The target is a bacterial aldo/keto reductase, possibly a single domain of it.

Target sequence: MRSYFIPIFGYLIARRIDSLQPPYSLFWRQVEQDAMPFCVEQNISIIAYSSLAQGLLTGKFGPEHKFQEGDHRSKNKLFNGDNYQRAQQALAQLRPIADRHQCTLAQLSLAWLMSQPQTNAIAGFRNSAQAIDNAQAVEVKLSADELQDIDQIGRLVTDHLDDNPVMWDL

Starting nanobody, numbered sequentially like the target: QVQLVETGGGLVQPGGSLKLSCAASGSTSSISRMGWYRQAPGKQRELVATMLSGNRTLSEDSVKGRFTISRDNAKNTVYLQMNSLKPEDTAVYYCNAQLRDRPYERYWGQGTQVTVSS

Here is the predicted structure of the unmutated complex.
């Protein structure tokens, strides 16, 4: 196994040559530009964090939702202004697909993410019930057409994000 | 190898119409999706409209109702009908293809200039 770093993609190397741990979800896909092709070529695992986009991909926040003072999500680019409204549009387009599979939006989003090259997901949880729900995403089997539709729906959000790999405005 | 060639751009007055075409050639059986993007001066390339499964379409809100994407499978060609054009639609328009086996790789044409001015 050769050892090397991948600093040119703007990611910190959590593991030398076996894995990369970038932010990656249906709504945050910067890793796909340069890092993912390299990881595919070198058989490097992608261990995605923020895989539910700070809960946004669960669909639990509506268009008019107000975050409490001090909530760190107010600093997240995805939760601000036009990006948040585009996310709500995308979630609405995803809901019929989730309904066909009788799954949650969270499960749908994780199933899509785990279908991406070299990709494994880290899904946060606050209790055992949430951990079980997130783990059940492996039971969601998406067709090639569904994967491509979900991909395009997610681009309603990601194609309007800037090139800055930093998810927060701090 | 997939090649994409855009045509149909030009200069048009506000309120006018244009129809863009993108012909795909080469290994076209590997194409799973085709769509249209645009890049205005000083801006990033952004999605305009794309084809979804079952002949459904997806369009960015700013062009919804004015732009219509369509496809001719026999010709491996995707079209963008642009109506009610505005100066803010001025951009280079790019055809995009996504391959079935490599969803993270995206193929682009050379682009066609659309200019909307009085």
């Amino acid at each position: 196994m050769r050892s090397y770093f991948i600093p040119i993609f703007g990611y910190l190397i959590a593991r030398r040559i076996d894995s990369l741990q970038p932010p990656y979800s249906l709504f945050w896909r910067q890793v796909e530009q340069d890092a993912m092709p390299f990881c595919v070529e070198q058989n490097i695992s992608i261990i995605a964090y923020s895989s539910l986009a700070q809960g946004l991909l669960t669909g639990k926040f509506g268009p008019e939702h107000k975050f409490q003072e001090g909530d760190h999500r107010s600093k997240n680019k995805l939760f601000n202004g036009d990006n948040y409204q585009r996310a709500q549009q995308a979630l609405a387009q995803l809901r019929p697909i989730a309904d066909r599979h009788q799954c949650t939006l969270a499960q749908l989003s994780l199933a899509w993410l785990m279908s991406q090259p070299q990709t494994n997901a880290i899904a946060g949880f606050r209790n055992s019930a949430q951990a079980i729900d997130n783990a059940q995403a492996v039971e969601v089997k998406l067709s090639a057409d569904e994967l491509q539709d979900i991909d395009q729906i997610g681009r309603l959000v990601t194609d309007h994000l800037d090139d800055n790999p930093v998810m927060w405005d701090l | 190898q997939v090649q994409l060639v855009e045509t149909g751009g030009g200069l048009v007055q506000p309120g006018g119409s244009l129809k863009l075409s993108c012909a795909a050639s080469g290994s076209t059986s590997s194409i799973s999706r085709m769509g249209w993007y645009r890049q205005a001066p000083g801006k990033q390339r952004e999605l305009v409209a794309t084809m979804l499964s079952g002949n459904r379409t997806l369009s960015e809100d700013s062009v919804k109702g004015r732009f219509t994407i369509s496809r001719d499978n026999a010709k491996n060609t995707v079209y963008l009908q642009m109506n009610s054009l505005k100066p803010e639609d001025t951009a280079v328009y790019y055809c995009n293809a996504q391959l079935r086996d490599r969803p993270y790789e995206r193929y682009w044409g050379q682009g066609t200039q659309v200019t909307v001015s009085s």

Nothing here was measured: the structures and the effects on binding all come from computational prediction.

## Round 1

What happens if the binder's serine 32 goes to glycine, arginine 33 to phenylalanine and proline 103 to leucine? Predicted binding is much weaker. In the starting design, Ser32 hydrogen-bonds to the target's Gln148, which Pro103 only grazes, and Arg33 forms salt bridges with the target's Asp145 and Asp149. Glycine and phenylalanine cannot make those side-chain bonds, but the variant has no reliable pose to show what replaces them.

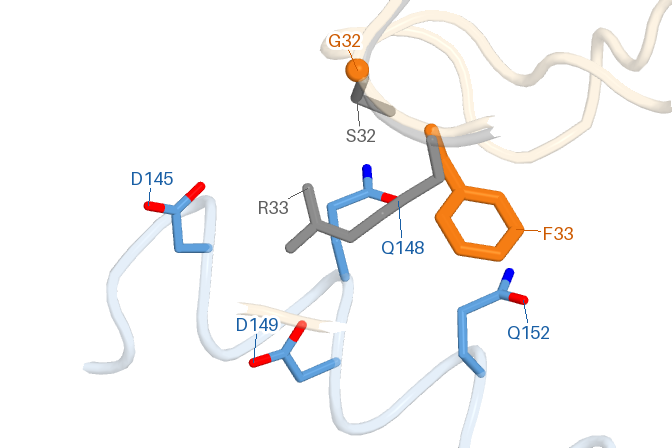
Serine 32 to glycine and arginine 33 to phenylalanine, overlaid on the earlier pose by Asp145, Gln148 and Asp149, with old side chains gray, new ones orange and target residues blue. Each close-up shows one of several predicted models, with close polar atoms joined by dashes; only those that persist from model to model count as bonds in the text.

## Round 2

What about serine 32 to glycine and arginine 33 to phenylalanine alone? This pair is also predicted to bind much more weakly, again without a dependable pose. The setback therefore does not require Leu103. Removing both CDR1 side chains' polar bonds may be too costly in this background, so the starting nanobody remains the working design.

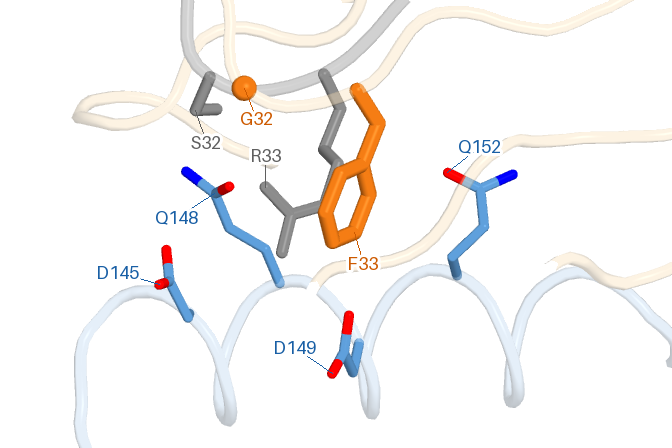
Serine 32 to glycine and arginine 33 to phenylalanine near the target's Asp145, Gln148 and Asp149.

## Round 3

How does arginine 33 to isoleucine fare with arginine 106 to proline? The combination is predicted to be strongly deleterious. Besides the salt bridges at 33, it removes a CDR3 side chain that rests against the target's Arg155, despite their like charges. Proline also restricts the backbone, but with the pose uncertain, the cause stays open.

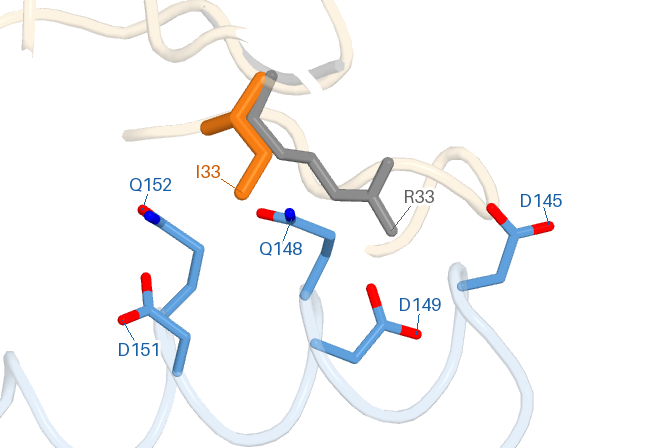
Arginine 33 to isoleucine, overlaid on the earlier pose beside the target's Asp145, Gln148 and Asp149.

## Round 4

What follows from serine 59 to arginine and arginine 106 to tyrosine? The variant is predicted to bind more weakly. Ser59, in CDR2, only brushes the target's Gln89, and arginine adds bulk and charge there. Tyrosine would remove the like-charge pairing with the target's Arg155, yet no benefit appears and no trustworthy pose explains why. The working design is unchanged.

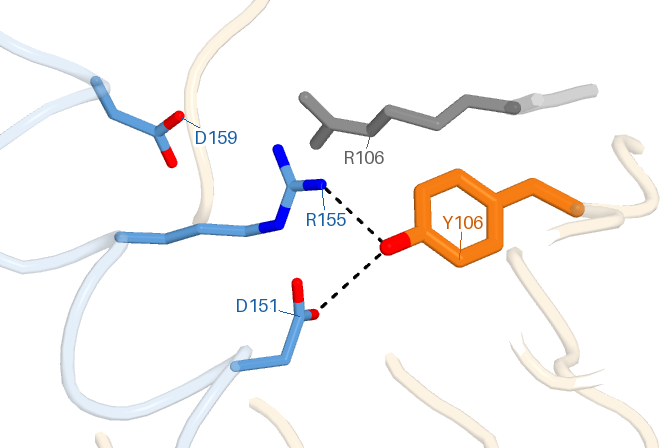
Arginine 106 to tyrosine near the target's Asp151, Arg155 and Asp159.

## Round 5

Suppose arginine 33 goes to phenylalanine, proline 103 to leucine and glutamate 105 to leucine? Predicted binding is stronger, and this becomes the working design.

Phe33 gives up the salt bridges but still lies against the target's Gln148. Leu103 packs against the target's Gln148 and Asp151, and its backbone hydrogen-bonds to Arg155, where proline made only glancing contact. The binder's Tyr104 also gains contact with the target's Glu32. Position 105 has no steady contact before or after, though the mutation removes a negative charge near an acidic surface. Any of these changes could contribute.

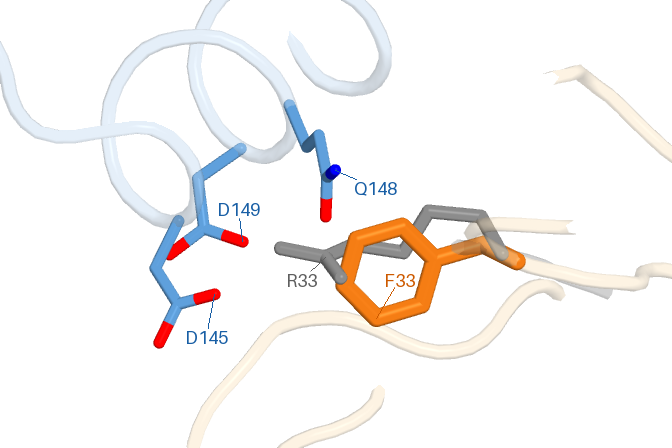
Arginine 33 to phenylalanine beside the target's Asp145, Gln148 and Asp149.

## Round 6

What do serine 32 to glycine and leucine 99 to arginine do now? The variant is predicted to bind much more tightly, and both mutations enter the working design.

Gly32 loses serine's hydrogen bond to the target's Gln148, but neighboring Phe33 now also packs against Asp145 and Asp149, perhaps because the loop can settle differently. The binder's Gln44 gains a hydrogen bond to the target's Leu161 backbone, while its Gln98 loses one to Gln152. Neither leucine nor arginine at 99 contacts the target steadily.

Gly32, Phe33 and Leu103 were all present in round 1. The only differences are Arg99 and Leu105, which suggests an indirect effect through loop shape or overall charge.

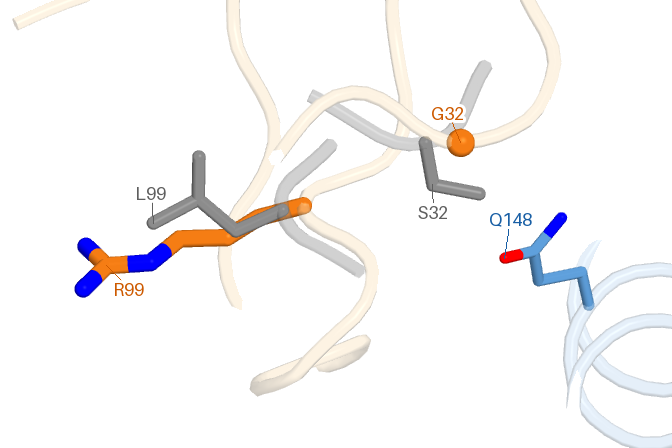
Serine 32 to glycine and leucine 99 to arginine, shown with the target's Gln148.

## Round 7

Where do glycine 32 to aspartate, leucine 52 to tyrosine and leucine 58 to proline lead? They are expected to hurt considerably. Tyr52 gains a hydrogen bond to the target's Asp149 but trades packing against Gln152 for Gln148. Pro58 loses leucine's contacts with the target's Gln93, Ile153 and Leu156, Asp32 finds no steady partner, and Phe33 leaves Asp145 and Asp149. The lost packing plausibly outweighs the new bond.

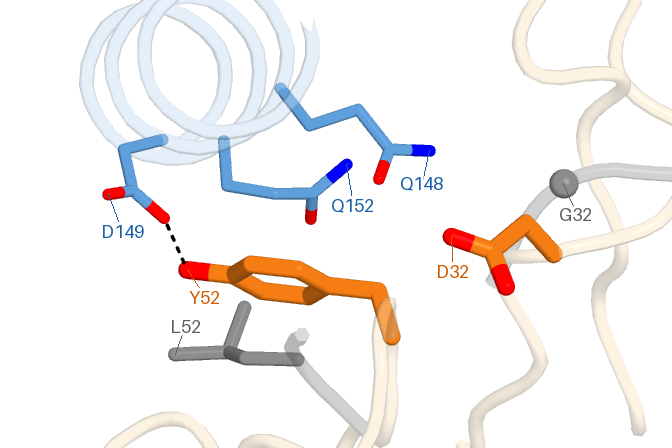
Leucine 52 to tyrosine and glycine 32 to aspartate near the target's Gln148, Asp149 and Gln152, with the old binder overlaid on the new pose.

## Round 8

What is the effect of threonine 50 to valine with arginine 102 to tyrosine? The pair is predicted to be neutral and is not kept. Valine, shaped like threonine but lacking its hydroxyl, packs against the target's Gln152 instead of hydrogen-bonding to it, and the binder's Met51 backbone supplies a bond there. Tyr102 reaches the target's Pro117, whereas arginine only skimmed Val40. These gains may offset small losses at the binder's Phe33 and Gln44.

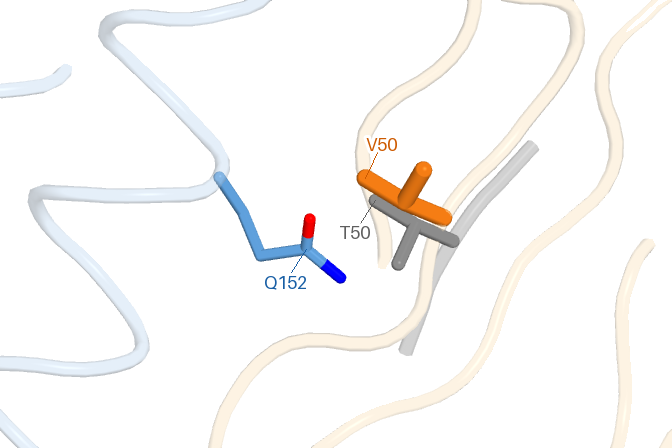
Threonine 50 to valine beside the target's Gln152.

## Round 9

How about arginine 100 to threonine and tyrosine 104 to leucine, both in CDR3? Predicted binding is far weaker, and no reliable pose emerges. In the working design, Arg100 hydrogen-bonds to the target's Gln148, and Tyr104 lies across Glu32, Met36, Pro37 and Pro117. Threonine has less reach and leucine lacks a broad, flat face, so either could be responsible.

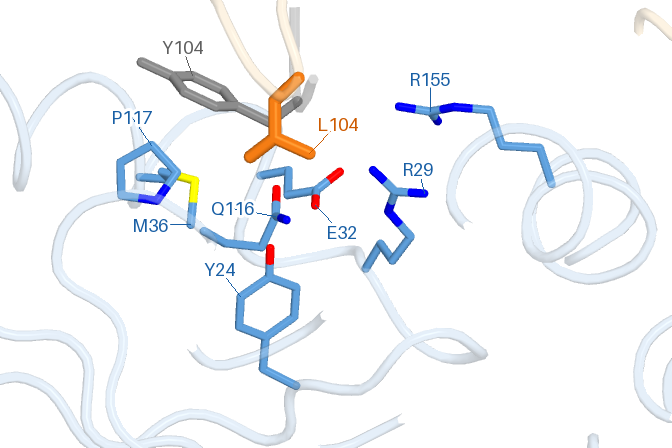
Tyrosine 104 to leucine, overlaid on the earlier pose near the target's Glu32, Met36 and Pro117.

## Round 10

And serine 53 to histidine with tyrosine 104 to isoleucine? This too is predicted to be strongly deleterious, leaving the pose unresolved. Ser53, in CDR2, touches the target's Asp145 and hydrogen-bonds to Asp149, a spot where histidine needs more room. A second aliphatic replacement for Tyr104 hints that the ring matters, though neither was tried alone.

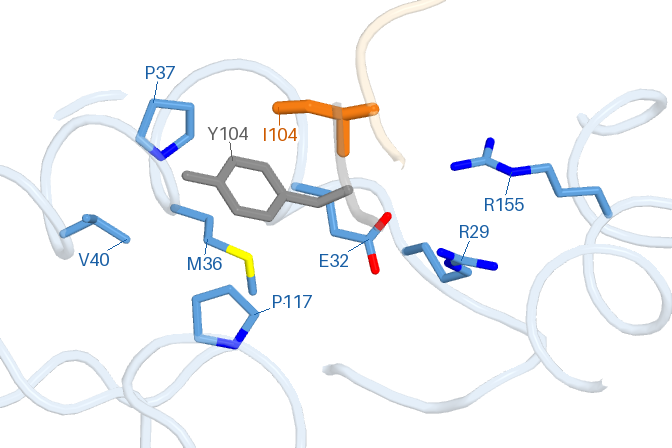
Tyrosine 104 to isoleucine near the target's Glu32, Met36, Pro37 and Pro117.

## Round 11

What comes of phenylalanine 33 to histidine and leucine 52 to tyrosine? The variant is predicted to bind far more weakly. His33 hydrogen-bonds to the target's Gln148 and Asp149 but no longer covers Asp145. Tyr52 leaves the target's Asp149, bonding to Gln93 and packing against Gln152 and Ile153. Meanwhile the binder's Gln98 loses its hold on Gln148 and Gln152, so the new bonds seem to come at the cost of the existing fit.

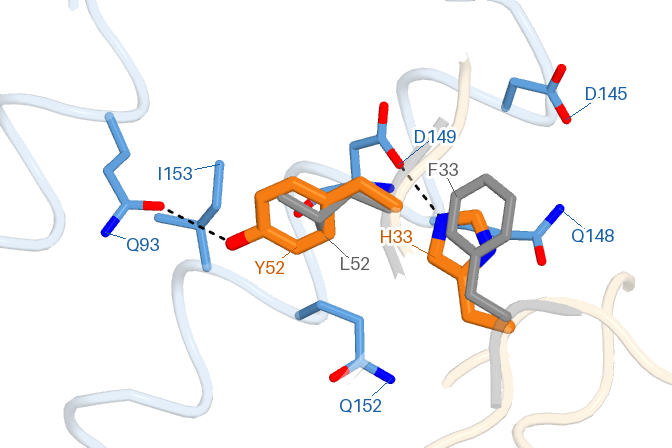
Phenylalanine 33 to histidine and leucine 52 to tyrosine among the target's Gln93, Gln148, Asp149 and Gln152.

## Round 12

What if phenylalanine 33 goes to methionine, leucine 58 to glycine and arginine 100 to glycine? A large drop in binding is predicted. Met33 touches the target's Gln152 instead of Asp145, Gln148 and Asp149. Gly58 has no side chain to cover the target's Ile153 and Leu156, and Gly100 gives up arginine's bond to Gln148. With the binder's Thr50 also losing its bond to Gln152, the damage is probably shared.

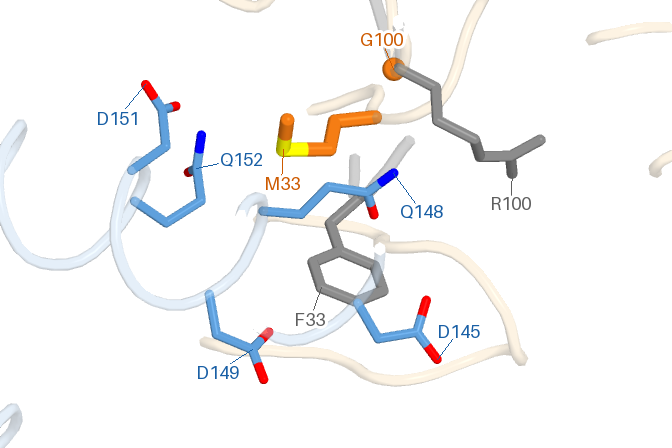
Phenylalanine 33 to methionine and arginine 100 to glycine near the target's Asp145, Gln148, Asp149 and Gln152.

## Round 13

How do phenylalanine 33 to glycine, leucine 52 to valine and arginine 106 to isoleucine compare? They are expected to hurt greatly. Val52 keeps leucine's contacts with the target's Asp149 and Gln152, but Gly33 loses nearly all the ring's packing. Ile106 scarcely reaches the target's Arg155 and forfeits the salt bridge that Arg106 makes with Asp159 in the working design. Positions 33 and 106 are the likelier causes.

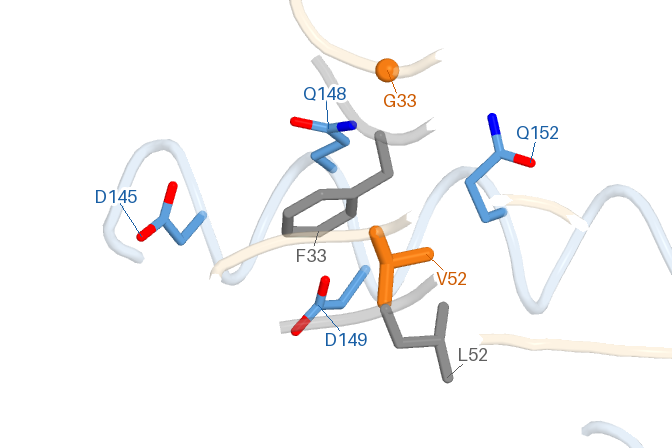
Leucine 52 to valine and phenylalanine 33 to glycine beside the target's Asp145, Gln148, Asp149 and Gln152.

## Round 14

What about glycine 32 to glutamine with serine 53 to histidine? Predicted binding is much weaker. Both positions look well served: Gln32 hydrogen-bonds to the target's Gln148, which glycine hardly touched, and His53 retains serine's bonds to Asp149. However, the binder's Phe33 loses contact with Asp145 and Asp149, suggesting that larger neighbors displace the ring.

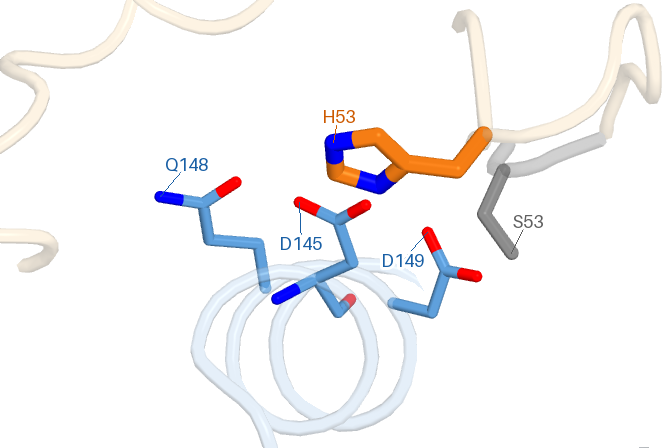
Serine 53 to histidine beside the target's Asp145, Gln148 and Asp149.

## Round 15

Where do glycine 32 to asparagine, leucine 52 to tyrosine and glutamine 98 to threonine leave the binder? It is predicted to bind much more weakly, with no dependable pose. Gln98 hydrogen-bonds to the target's Asp151 and Gln148 backbone, a span threonine may be too short to bridge. Added bulk at 32 and 52 accompanies another setback, but the effects cannot be separated.

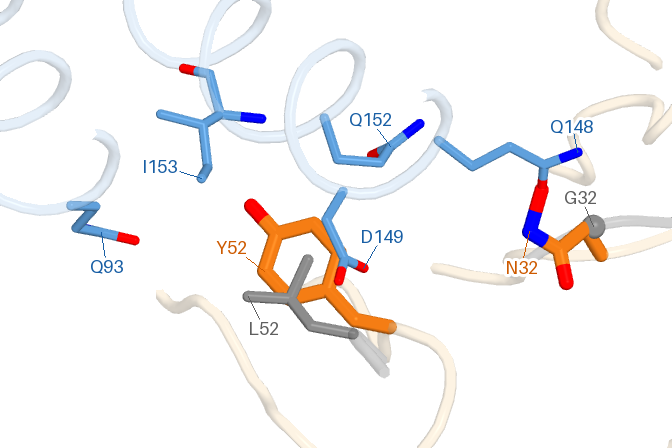
Leucine 52 to tyrosine and glycine 32 to asparagine near the target's Gln148, Asp149 and Gln152.

## Round 16

What happens with serine 53 to arginine and arginine 56 to asparagine? The pair is predicted to be highly deleterious. The salt bridge to the target's Asp149 passes from binder position 56 to 53, leaving Asn56 without a steady partner. Arg53 also sits near the target's own Arg100, and the binder's Gln98 loses its hold on Gln148. Repulsion and a shifted fit may both contribute.

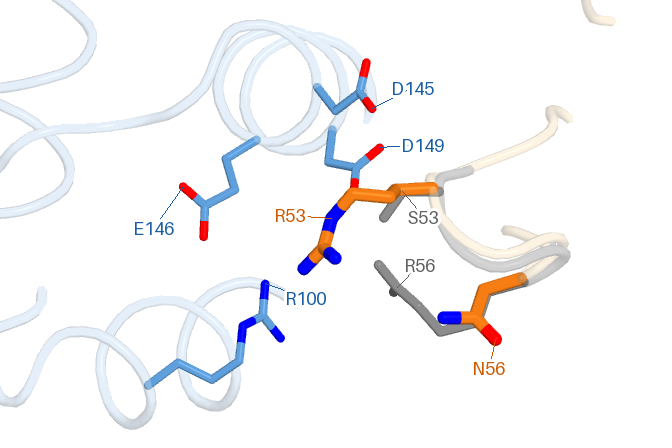
Serine 53 to arginine and arginine 56 to asparagine near the target's Arg100, Asp145 and Asp149.

## Round 17

How do phenylalanine 33 to aspartate, serine 53 to threonine and tyrosine 104 to asparagine fare? Binding is predicted to be far weaker. Thr53 preserves serine's contacts, but Asp33 replaces the ring's packing with a negative charge beside the target's Asp149. Asn104 keeps contact with the target's Glu32 while losing Met36, Pro37 and Pro117. Repulsion and lost nonpolar packing are the likely explanations.

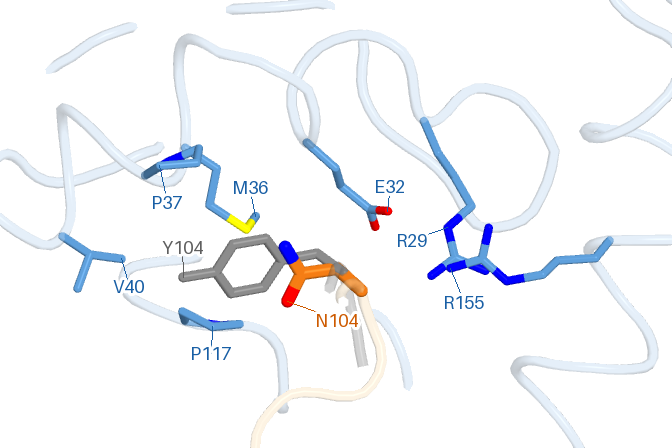
Tyrosine 104 to asparagine near the target's Glu32, Met36, Pro37 and Pro117.

## What the predictions favor

Which design comes out best? The working design from round 6 is predicted to bind much more tightly than the start, with a confidently modelled interface. It carries serine 32 to glycine, arginine 33 to phenylalanine, leucine 99 to arginine, proline 103 to leucine and glutamate 105 to leucine.

Final sequence: QVQLVETGGGLVQPGGSLKLSCAASGSTSSIGFMGWYRQAPGKQRELVATMLSGNRTLSEDSVKGRFTISRDNAKNTVYLQMNSLKPEDTAVYYCNAQRRDRLYLRYWGQGTQVTVSS

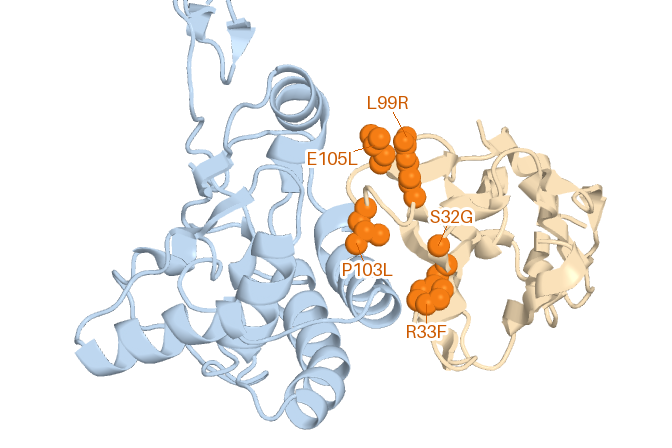
The final complex, with the target pale blue, the binder pale orange and the mutated side chains as orange spheres.

The predictions favor a binder that covers the target's acidic helix from Asp145 to Asp159 with both packing and polar bonds. For packing, they favor Phe33 beside a small residue at 32, aliphatic side chains at 52, 58 and 103, and aromatic Tyr104 over the target's Met36, Pro37 and Pro117. For polar bonds, they favor a small Ser53 and a positive Arg56 at the target's Asp149, long Gln98 and Arg100 at Gln148, and Tyr37 and Arg106 at Asp159. Positions 50 and 102 appear more tolerant.

Because mutations came in groups, these preferences are inferences, and Gly32 with Phe33 is favored only in the presence of Arg99 and Leu105. The predictions argue against bulk at 32, 52 or 53, negative charge facing the target's Asp149, stripping the side chain from 58, and giving up the rings at 33 and 104.